Designing a minibinder against a DUF4287 domain-containing protein

How does a small protein cover a surface where oily and charged groups lie side by side? This largely helical site on a DUF4287 domain-containing protein mixes tyrosines, leucines and a methionine with lysines and other polar residues. Burying nonpolar surface generally helps binding, while taking water away from a polar group is costly unless it finds a new partner.

The target sequence is: MKGLKRRENMTYKAYIDNIKAKTGKGPEYFQKLAKQKGLEKHAELLSWLKSDCGLGYGHANAIILYIKDPELARKKLAEDTKREKDRK

The starting binder, 91 residues long, is: SIEELEKMSKEELIEEAKKSQDEELAKKAKLLTTDESRELLVMLLFYHYMLTEGGEKLSEETYKKIQKANMDVIMKVDELYEKRKAELENQ

Computed backbone of the complex, before any changes:
Amino acid sequence: MKGLKRRENMTYKAYIDNIKAKTGKGPEYFQKLAKQKGLEKHAELLSWLKSDCGLGYGHANAIILYIKDPELARKKLAEDTKREKDRK
Amino acid sequence: SIEELEKMSKEELIEEAKKSQDEELAKKAKLLTTDESRELLVMLLFYHYMLTEGGEKLSEETYKKIQKANMDVIMKVDELYEKRKAELENQ
């Protein structure tokens, strides 16, 4: 058991944390910027995040979830935080 | 349609994912077993097309359900990729 890596689940929170580490920006920054640009459709947001913000497909979709369904995004973040505490 | 996607080979699905999504995600799916990667690639492509090409036709409620499912599949691919990579490093 010593040396066994902990199971690492790629949670929604992990994606958001990785985006913050990579870009220095939280999802609220991208939400505000998308609103300023008038981007609403999934395809528009995806193209913008990939092309102009340099995000990969997975990271871009994590941001789009925050923009289009912020209630679900916040719920997932809260659930992921709770699971992290329970595992400790 | 999902039936059309289910007829495609793994190699065809990977190439389509590279074109429509990104090369990194397609590369991760390639490392998985054939059965795992086919199932996941079919779901990724299906949901992607629903969200982009079908998006204007979807109700807000249906869009959100498919968006959630798409995000769940993306995260599952990463989870399985990391497990598979760790397995290969221990050989």
């Amino acid at each position: 058991m010593k040396g066994l890596k902990r199971r690492e689940n790629m949670t929604y929170k992990a994606y958001i944390d990785n985006i913050k580490a990579k870009t220095g920006k939280g999802p609220e920054y991208f939400q505000k910027l998308a609103k300023q640009k008038g981007l609403e459709k999934h395809a528009e947001l995806l193209s913008w995040l990939k092309s102009d913000c340099g995000l990969g497909y997975g990271h871009a979709n994590a941001i789009i979830l925050y923009i289009k369904d912020p209630e679900l995004a916040r719920k997932k973040l809260a659930e992921d935080t709770k699971r992290e505490k329970d595992r400790k | 349609s999902i039936e059309e996607l289910e007829k495609m080979s793994k190699e065809e699905l990977i190439e389509e994912a590279k074109k429509s999504q990104d090369e990194e995600l397609a590369k991760k799916a390639k490392l998985l077993t054939t059965d795992e990667s086919r199932e996941l690639l079919v779901m990724l492509l299906f949901y992607h097309y629903m969200l982009t090409e079908g998006g204007e036709k979807l109700s807000e409620e249906t869009y959100k359900k498919i968006q959630k499912a798409n995000m769940d599949v993306i995260m599952k691919v990463d989870e399985l990729y990391e497990k598979r990579k760790a397995e290969l490093e221990n050989q």

All structures and binding outcomes here come from prediction, not from experiment. Every edit is to the binder, and each variant is built on, and compared with, the best design so far.

What does E56D+E79N do? The binder's loop residue Glu56 forms a salt bridge with target Lys41, while Glu79 in helix 5 only grazes target Glu8 and Met10.

Result: Predicted binding is essentially unchanged, and the starting design stays. Asp56 keeps the salt bridge, and Asn79 hydrogen-bonds to the backbone of target Met10, with no evident net benefit.

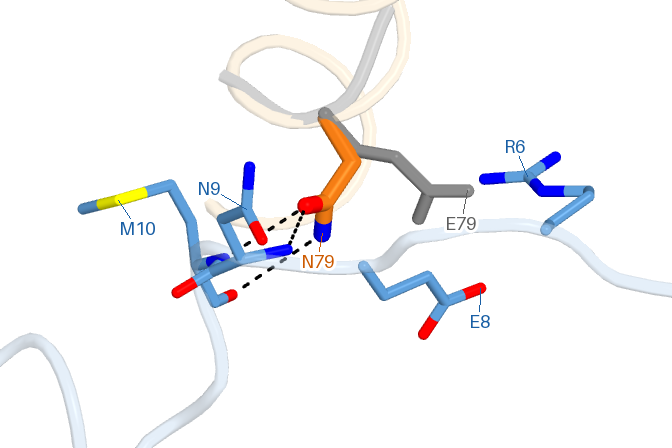
E79N near target Glu8 and Met10, with the old side chain gray, the new one orange and target residues blue. Here and below, any dashes link polar atoms that lie close in one sampled model; the discussion ignores those that don't recur across predictions.

How does Q21A fare? Gln21, in binder helix 2, rests against target Tyr57 and makes a backbone hydrogen bond to target Lys50.

Result: The variant ranks higher and becomes the best design so far. Ala21 keeps both contacts, suggesting that the longer polar side chain is an unnecessary burden. Among other shifts, binder Asp22 trades its hydrogen bond to the target Tyr57 backbone for a salt bridge with target Lys50.

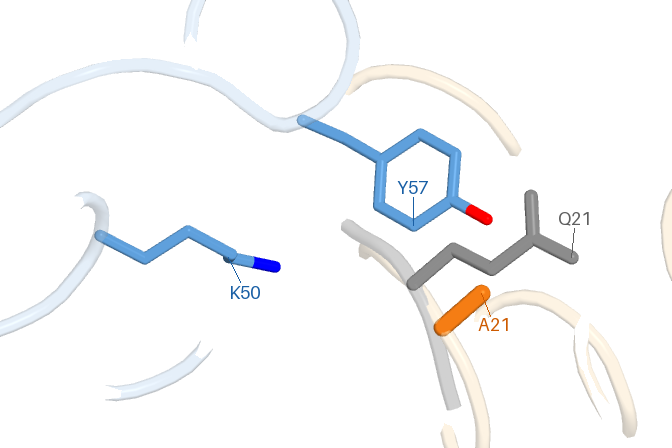
Q21A beside target Lys50 and Tyr57.

What follows from A21E+E79Q? Binder Ala21 touches target Lys50 and Tyr57, and Glu79 now lies against target Met10.

Result: The calculation disfavors the pair, and it is dropped. Gln79 still meets target Met10, but binder residues 21, 25 and 48 lose their packing against target Tyr57. That points toward Glu21, although this variant cannot separate the edits.

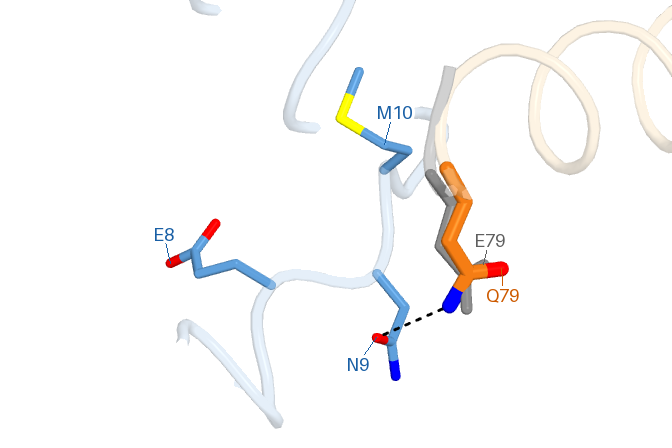
E79Q with target Glu8, Asn9 and Met10.

What about L25E? Leu25, in binder helix 3, leans on target Tyr57.

Result: Predicted binding is reduced, so leucine stays. Glu25 still reaches target Tyr57 and binder Glu24 gains a hydrogen bond to its backbone, but binder Ala21 loses contact with it. A carboxylate is probably a poorer neighbor for the aromatic ring than a hydrocarbon.

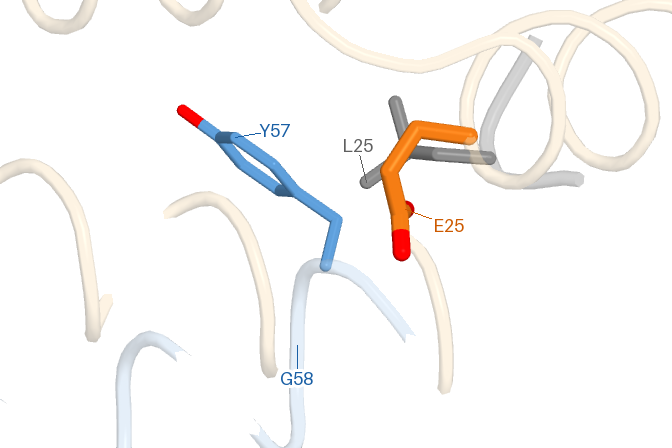
L25E next to target Tyr57 and Gly58.

How does D22F compare? Asp22, in a binder loop, touches target Tyr57 and pairs with the charge of target Lys50.

Result: It ranks lower and is set aside. Phe22 contacts target Tyr57, but the salt bridge disappears, as does the contact between binder Ala21 and that tyrosine. The added ring apparently fails to repay these losses.

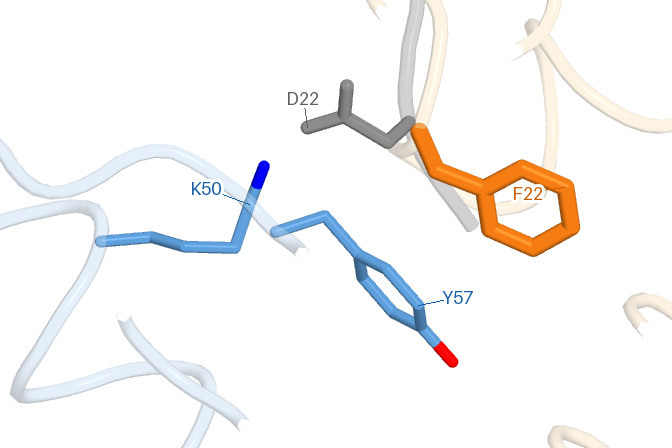
D22F with target Lys50 and Tyr57.

What is the effect of S20V+Q67L? Ser20, in binder helix 2, has no lasting target contact. Gln67, in helix 5, hydrogen-bonds to the backbone of target Ile64 and touches target Leu65.

Result: Predicted binding is improved, and both edits enter the best design so far. Leu67 nestles against target Ile64, Leu65 and Lys68, while Val20 skims target Lys50 and Tyr57. Target Tyr57 also gains packing from binder Leu44 and hydrogen bonds from binder Asn70 and Asp22, the latter giving up its salt bridge. A better nonpolar match or a snugger fit around the tyrosine could be responsible, and neither edit can be credited alone.

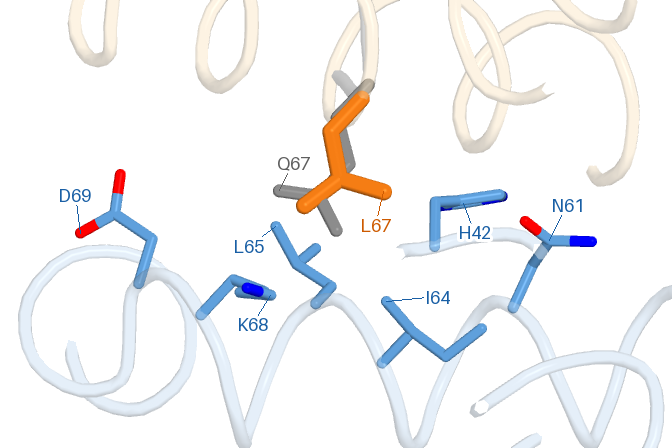
Q67L among target Ile64, Leu65 and Lys68.

What does A21E do by itself? Binder Ala21 still sits against target Tyr57, with its backbone hydrogen bond to target Lys50.

Result: The edit is expected to reduce affinity sharply and is not kept. Glu21 preserves the backbone bond but leaves target Tyr57, which also loses its contacts with binder Leu25 and Asn70. A long, charged side chain here seems to unsettle the whole cluster.

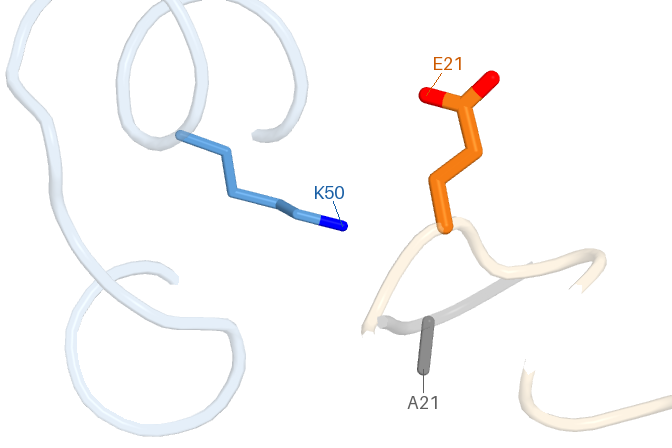
A21E near target Lys50, with the old binder laid onto the new pose.

Where does Y63Q+L67I rank? In binder helix 5, Tyr63 hydrogen-bonds to target His42 and touches target Lys68, while Leu67 covers target Ile64, Leu65 and Lys68.

Result: It ranks about level, so neither edit is carried forward. Gln63 only brushes target Lys68, and Ile67 retains target Leu65 and Lys68. The hydrogen bond to the histidine appears dispensable.

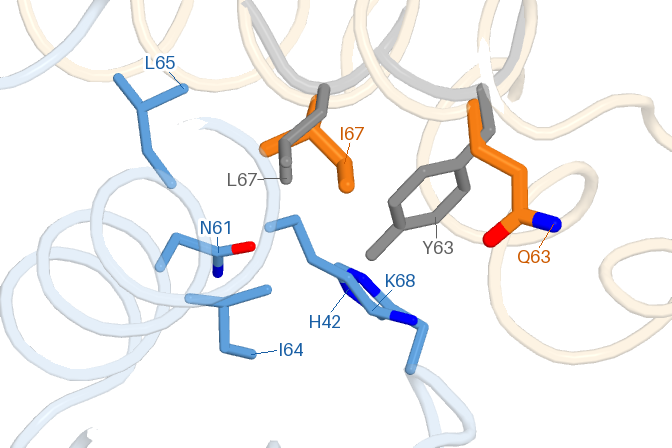
Y63Q+L67I with target His42, Ile64, Leu65 and Lys68.

What happens with A21S+M75K? Binder Ala21 adjoins target Lys50 and Tyr57, and Met75 in helix 5 fits against target Thr11, Tyr12 and Tyr15.

Result: The calculation strongly disfavors this variant, which is discarded. It yields no reliable binding arrangement, so new contacts cannot be read. Burying a lysine charge among the target's tyrosines may be costly, but the polar serine could also contribute.

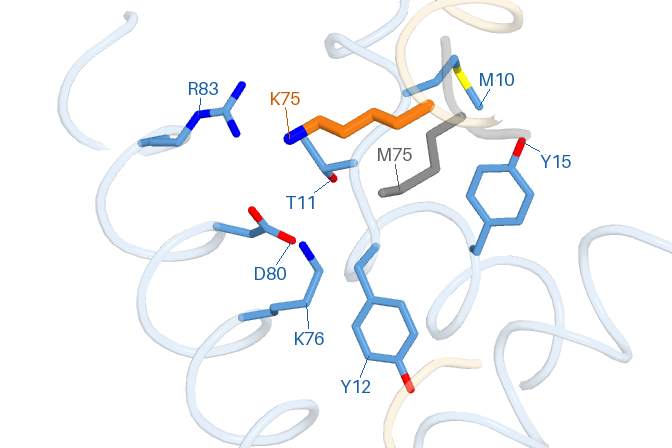
M75K near target Thr11, Tyr12 and Tyr15, with the variant laid onto the earlier design's pose.

How does K64R fare? Lys64, in binder helix 5, lies against target Asp69.

Result: Predicted binding holds steady, and lysine stays. Arg64 keeps that contact and adds a hydrogen bond to the backbone of target Lys68, which perhaps merely replaces a bond to water.

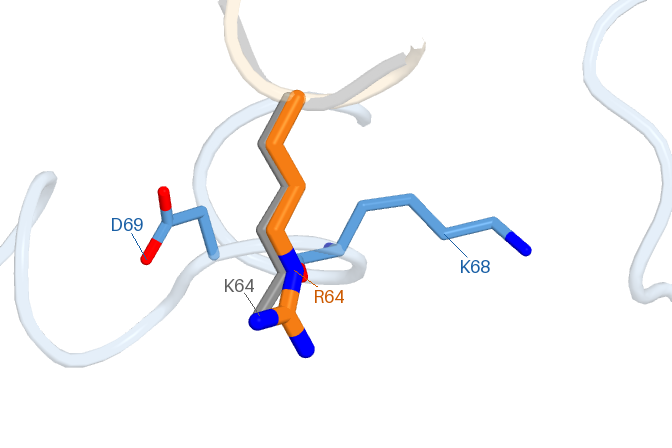
K64R beside target Lys68 and Asp69.

What comes of D78E? Asp78, in binder helix 5, touches target Met10 and Tyr15 and hydrogen-bonds to the latter.

Result: The ranking hardly moves, and the edit is left behind. Glu78 keeps only the contact with target Met10, so the bond to the tyrosine does not look essential.

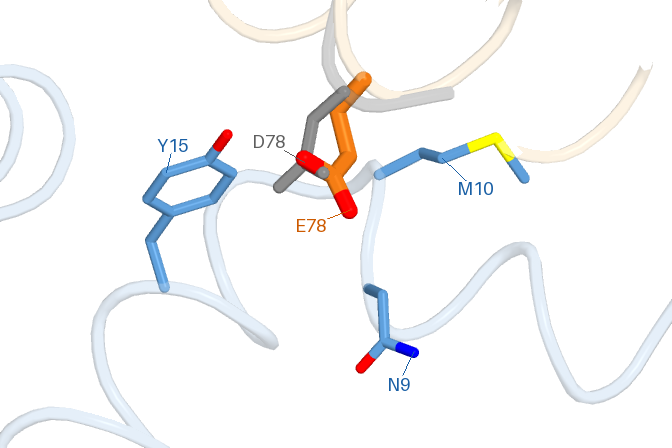
D78E with target Met10 and Tyr15.

What does L25I+L67A do? Binder Leu25 meets target Tyr57, and binder Leu67 meets target Ile64, Leu65 and Lys68.

Result: The calculation has no clear preference, and both leucines remain. Ile25 maintains the tyrosine contact, whereas Ala67 scarcely reaches target Leu65. The earlier gain from S20V+Q67L may therefore owe less to leucine's bulk than to removing the glutamine or adding the valine.

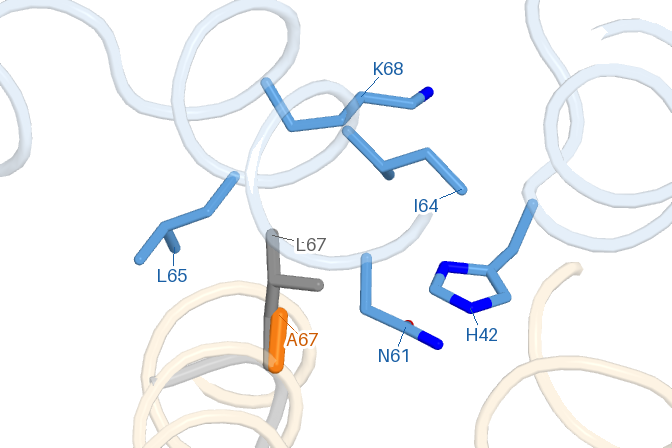
L67A opposite target Ile64, Leu65 and Lys68.

How does D22F behave in the present background? Binder Asp22 now hydrogen-bonds to the backbone of target Tyr57 as well as resting against that residue.

Result: Predicted binding is greatly reduced, so aspartate stays. Phe22 makes only glancing contact with target Lys50 and Tyr57. Binder Leu44 and His48 lose their packing against the tyrosine, and binder Asn70 switches its hydrogen bond to target Asn61. The bulky ring, unable to replace aspartate's hydrogen bond, probably disturbs the surrounding fit.

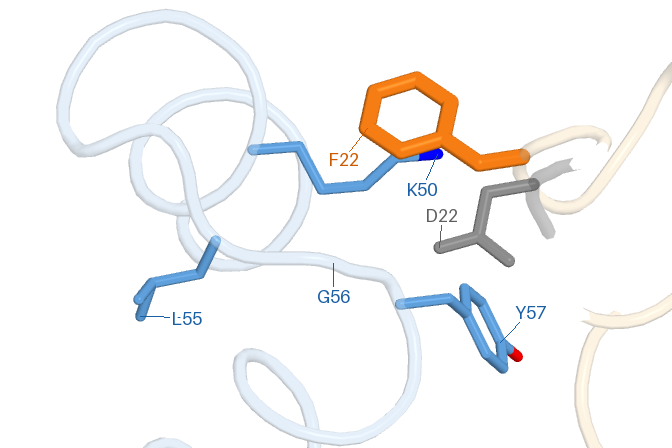
D22F near target Lys50, Gly56 and Tyr57.

What about Y63R? Binder Tyr63 lies against target His42 and Lys68, hydrogen-bonding to the histidine.

Result: Expected affinity is about the same, and the edit is not adopted. Arg63 makes no persistent target contact, again suggesting that this position contributes little.

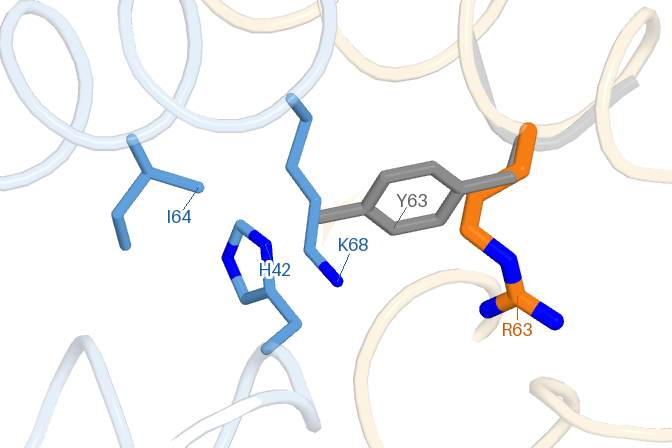
Y63R with target His42, Ile64 and Lys68.

How does T52N+E89L compare? Thr52, in binder helix 4, touches target Ala43, while Glu89 near the end of helix 5 has no stable target partner.

Result: The variant ranks alongside the best design so far, which stands. Asn52 still touches target Ala43 and Leu89 remains unengaged, consistent with a largely unaltered interface.

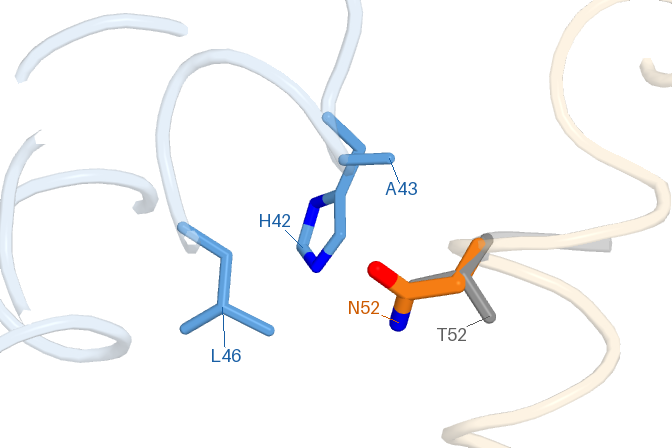
T52N beside target His42, Ala43 and Leu46.

What follows from N90Q? Asn90, at the tip of binder helix 5, makes no regular contact with the target.

Result: Predicted binding is effectively unchanged, and asparagine stays. Gln90 finds no partner either, which likely explains the tie.

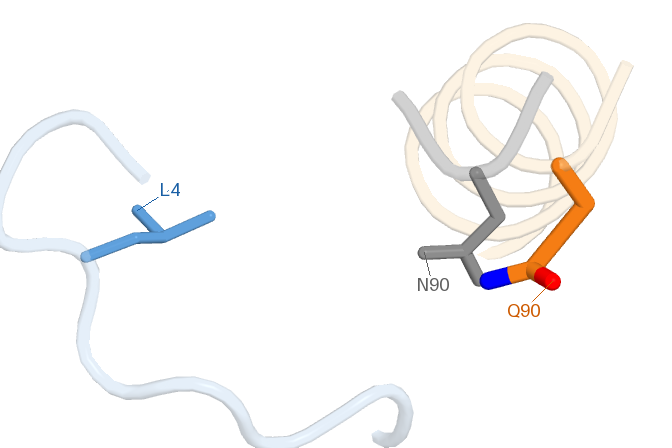
N90Q with target Leu4.

What is the effect of D22E+L51E? Binder Asp22 bonds to the backbone of target Tyr57, and Leu51 in helix 4 rests on target His42.

Result: This pair ranks far lower and is dropped. Glu51 gains a hydrogen bond to target His42, but Glu22 loses steady contact with the target. Binder Ala21 also loses its bond to target Lys50, and binder Leu25 parts from target Tyr57. Side-chain length may matter at position 22 even when charge is preserved, though Glu51 could share the blame.

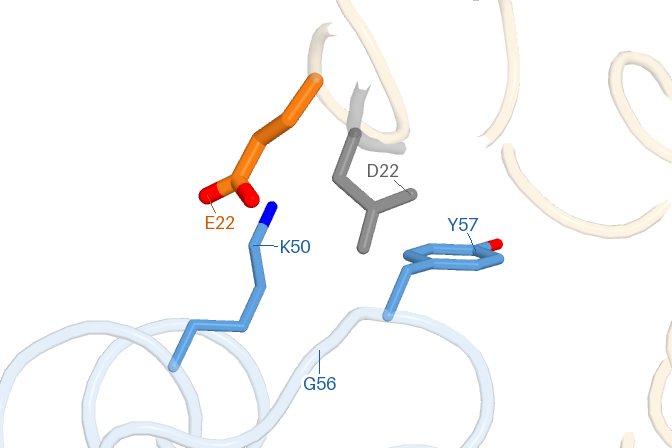
D22E near target Lys50, Gly56 and Tyr57.

What happens with A21Q, which restores the starting residue? Binder Ala21 contacts target Tyr57 and has its backbone bond to target Lys50.

Result: The edit is heavily disfavored by the calculation, so alanine stays. Gln21 keeps both contacts, but binder Leu44 leaves target Tyr57, and binder Asn70 turns from that tyrosine to target Asn61. The larger side chain seems to exact its cost through other residues.

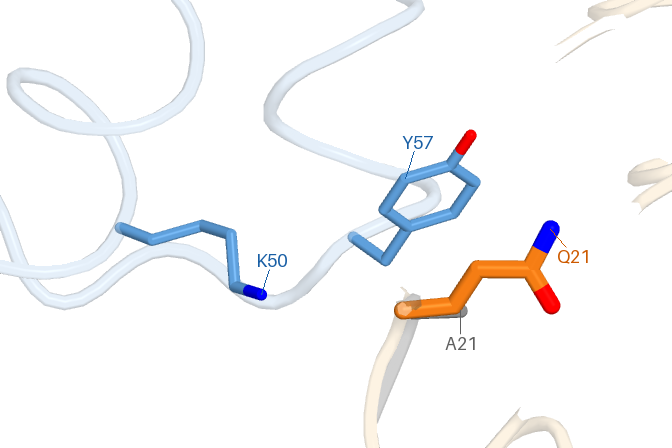
A21Q beside target Lys50 and Tyr57.

The best design overall carries S20V+Q21A+Q67L. It ranks far above the starting design, and its interface is predicted with confidence.

Its sequence is: SIEELEKMSKEELIEEAKKVADEELAKKAKLLTTDESRELLVMLLFYHYMLTEGGEKLSEETYKKILKANMDVIMKVDELYEKRKAELENQ

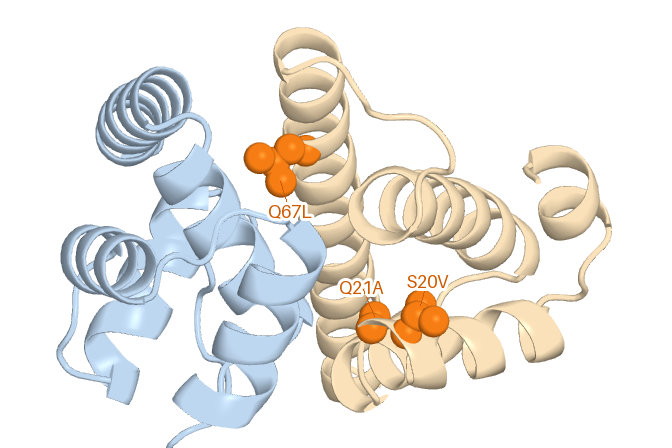
The final complex, with the target pale blue, the binder pale orange and side chains that differ from the start as orange spheres.

What does this target want from a binder? The predictions chiefly favor a close fit around target Tyr57: a small alanine at binder position 21, a short aspartate at 22 and a nonpolar leucine or isoleucine at 25. Binder Leu44, His48 and Asn70 complete this cluster, though they are never edited. Along helix 5, binder Met71, Ile74 and Met75 lay nonpolar side chains around target Tyr15. Their importance is inferred mostly from contacts, since only Met75 is edited, and never alone.

The calculation also favors binder Val20 and Leu67 together, although position 67 accepts isoleucine or alanine in paired edits. It is largely indifferent to the substitutions tried at binder positions 52, 56, 63, 64, 78, 89 and 90, even when a hydrogen bond comes or goes. The predictions argue against glutamate or glutamine at 21, phenylalanine at 22 and glutamate at 25. With less certainty, because each comes with a second edit, they also discourage glutamate at 22 and lysine at 75.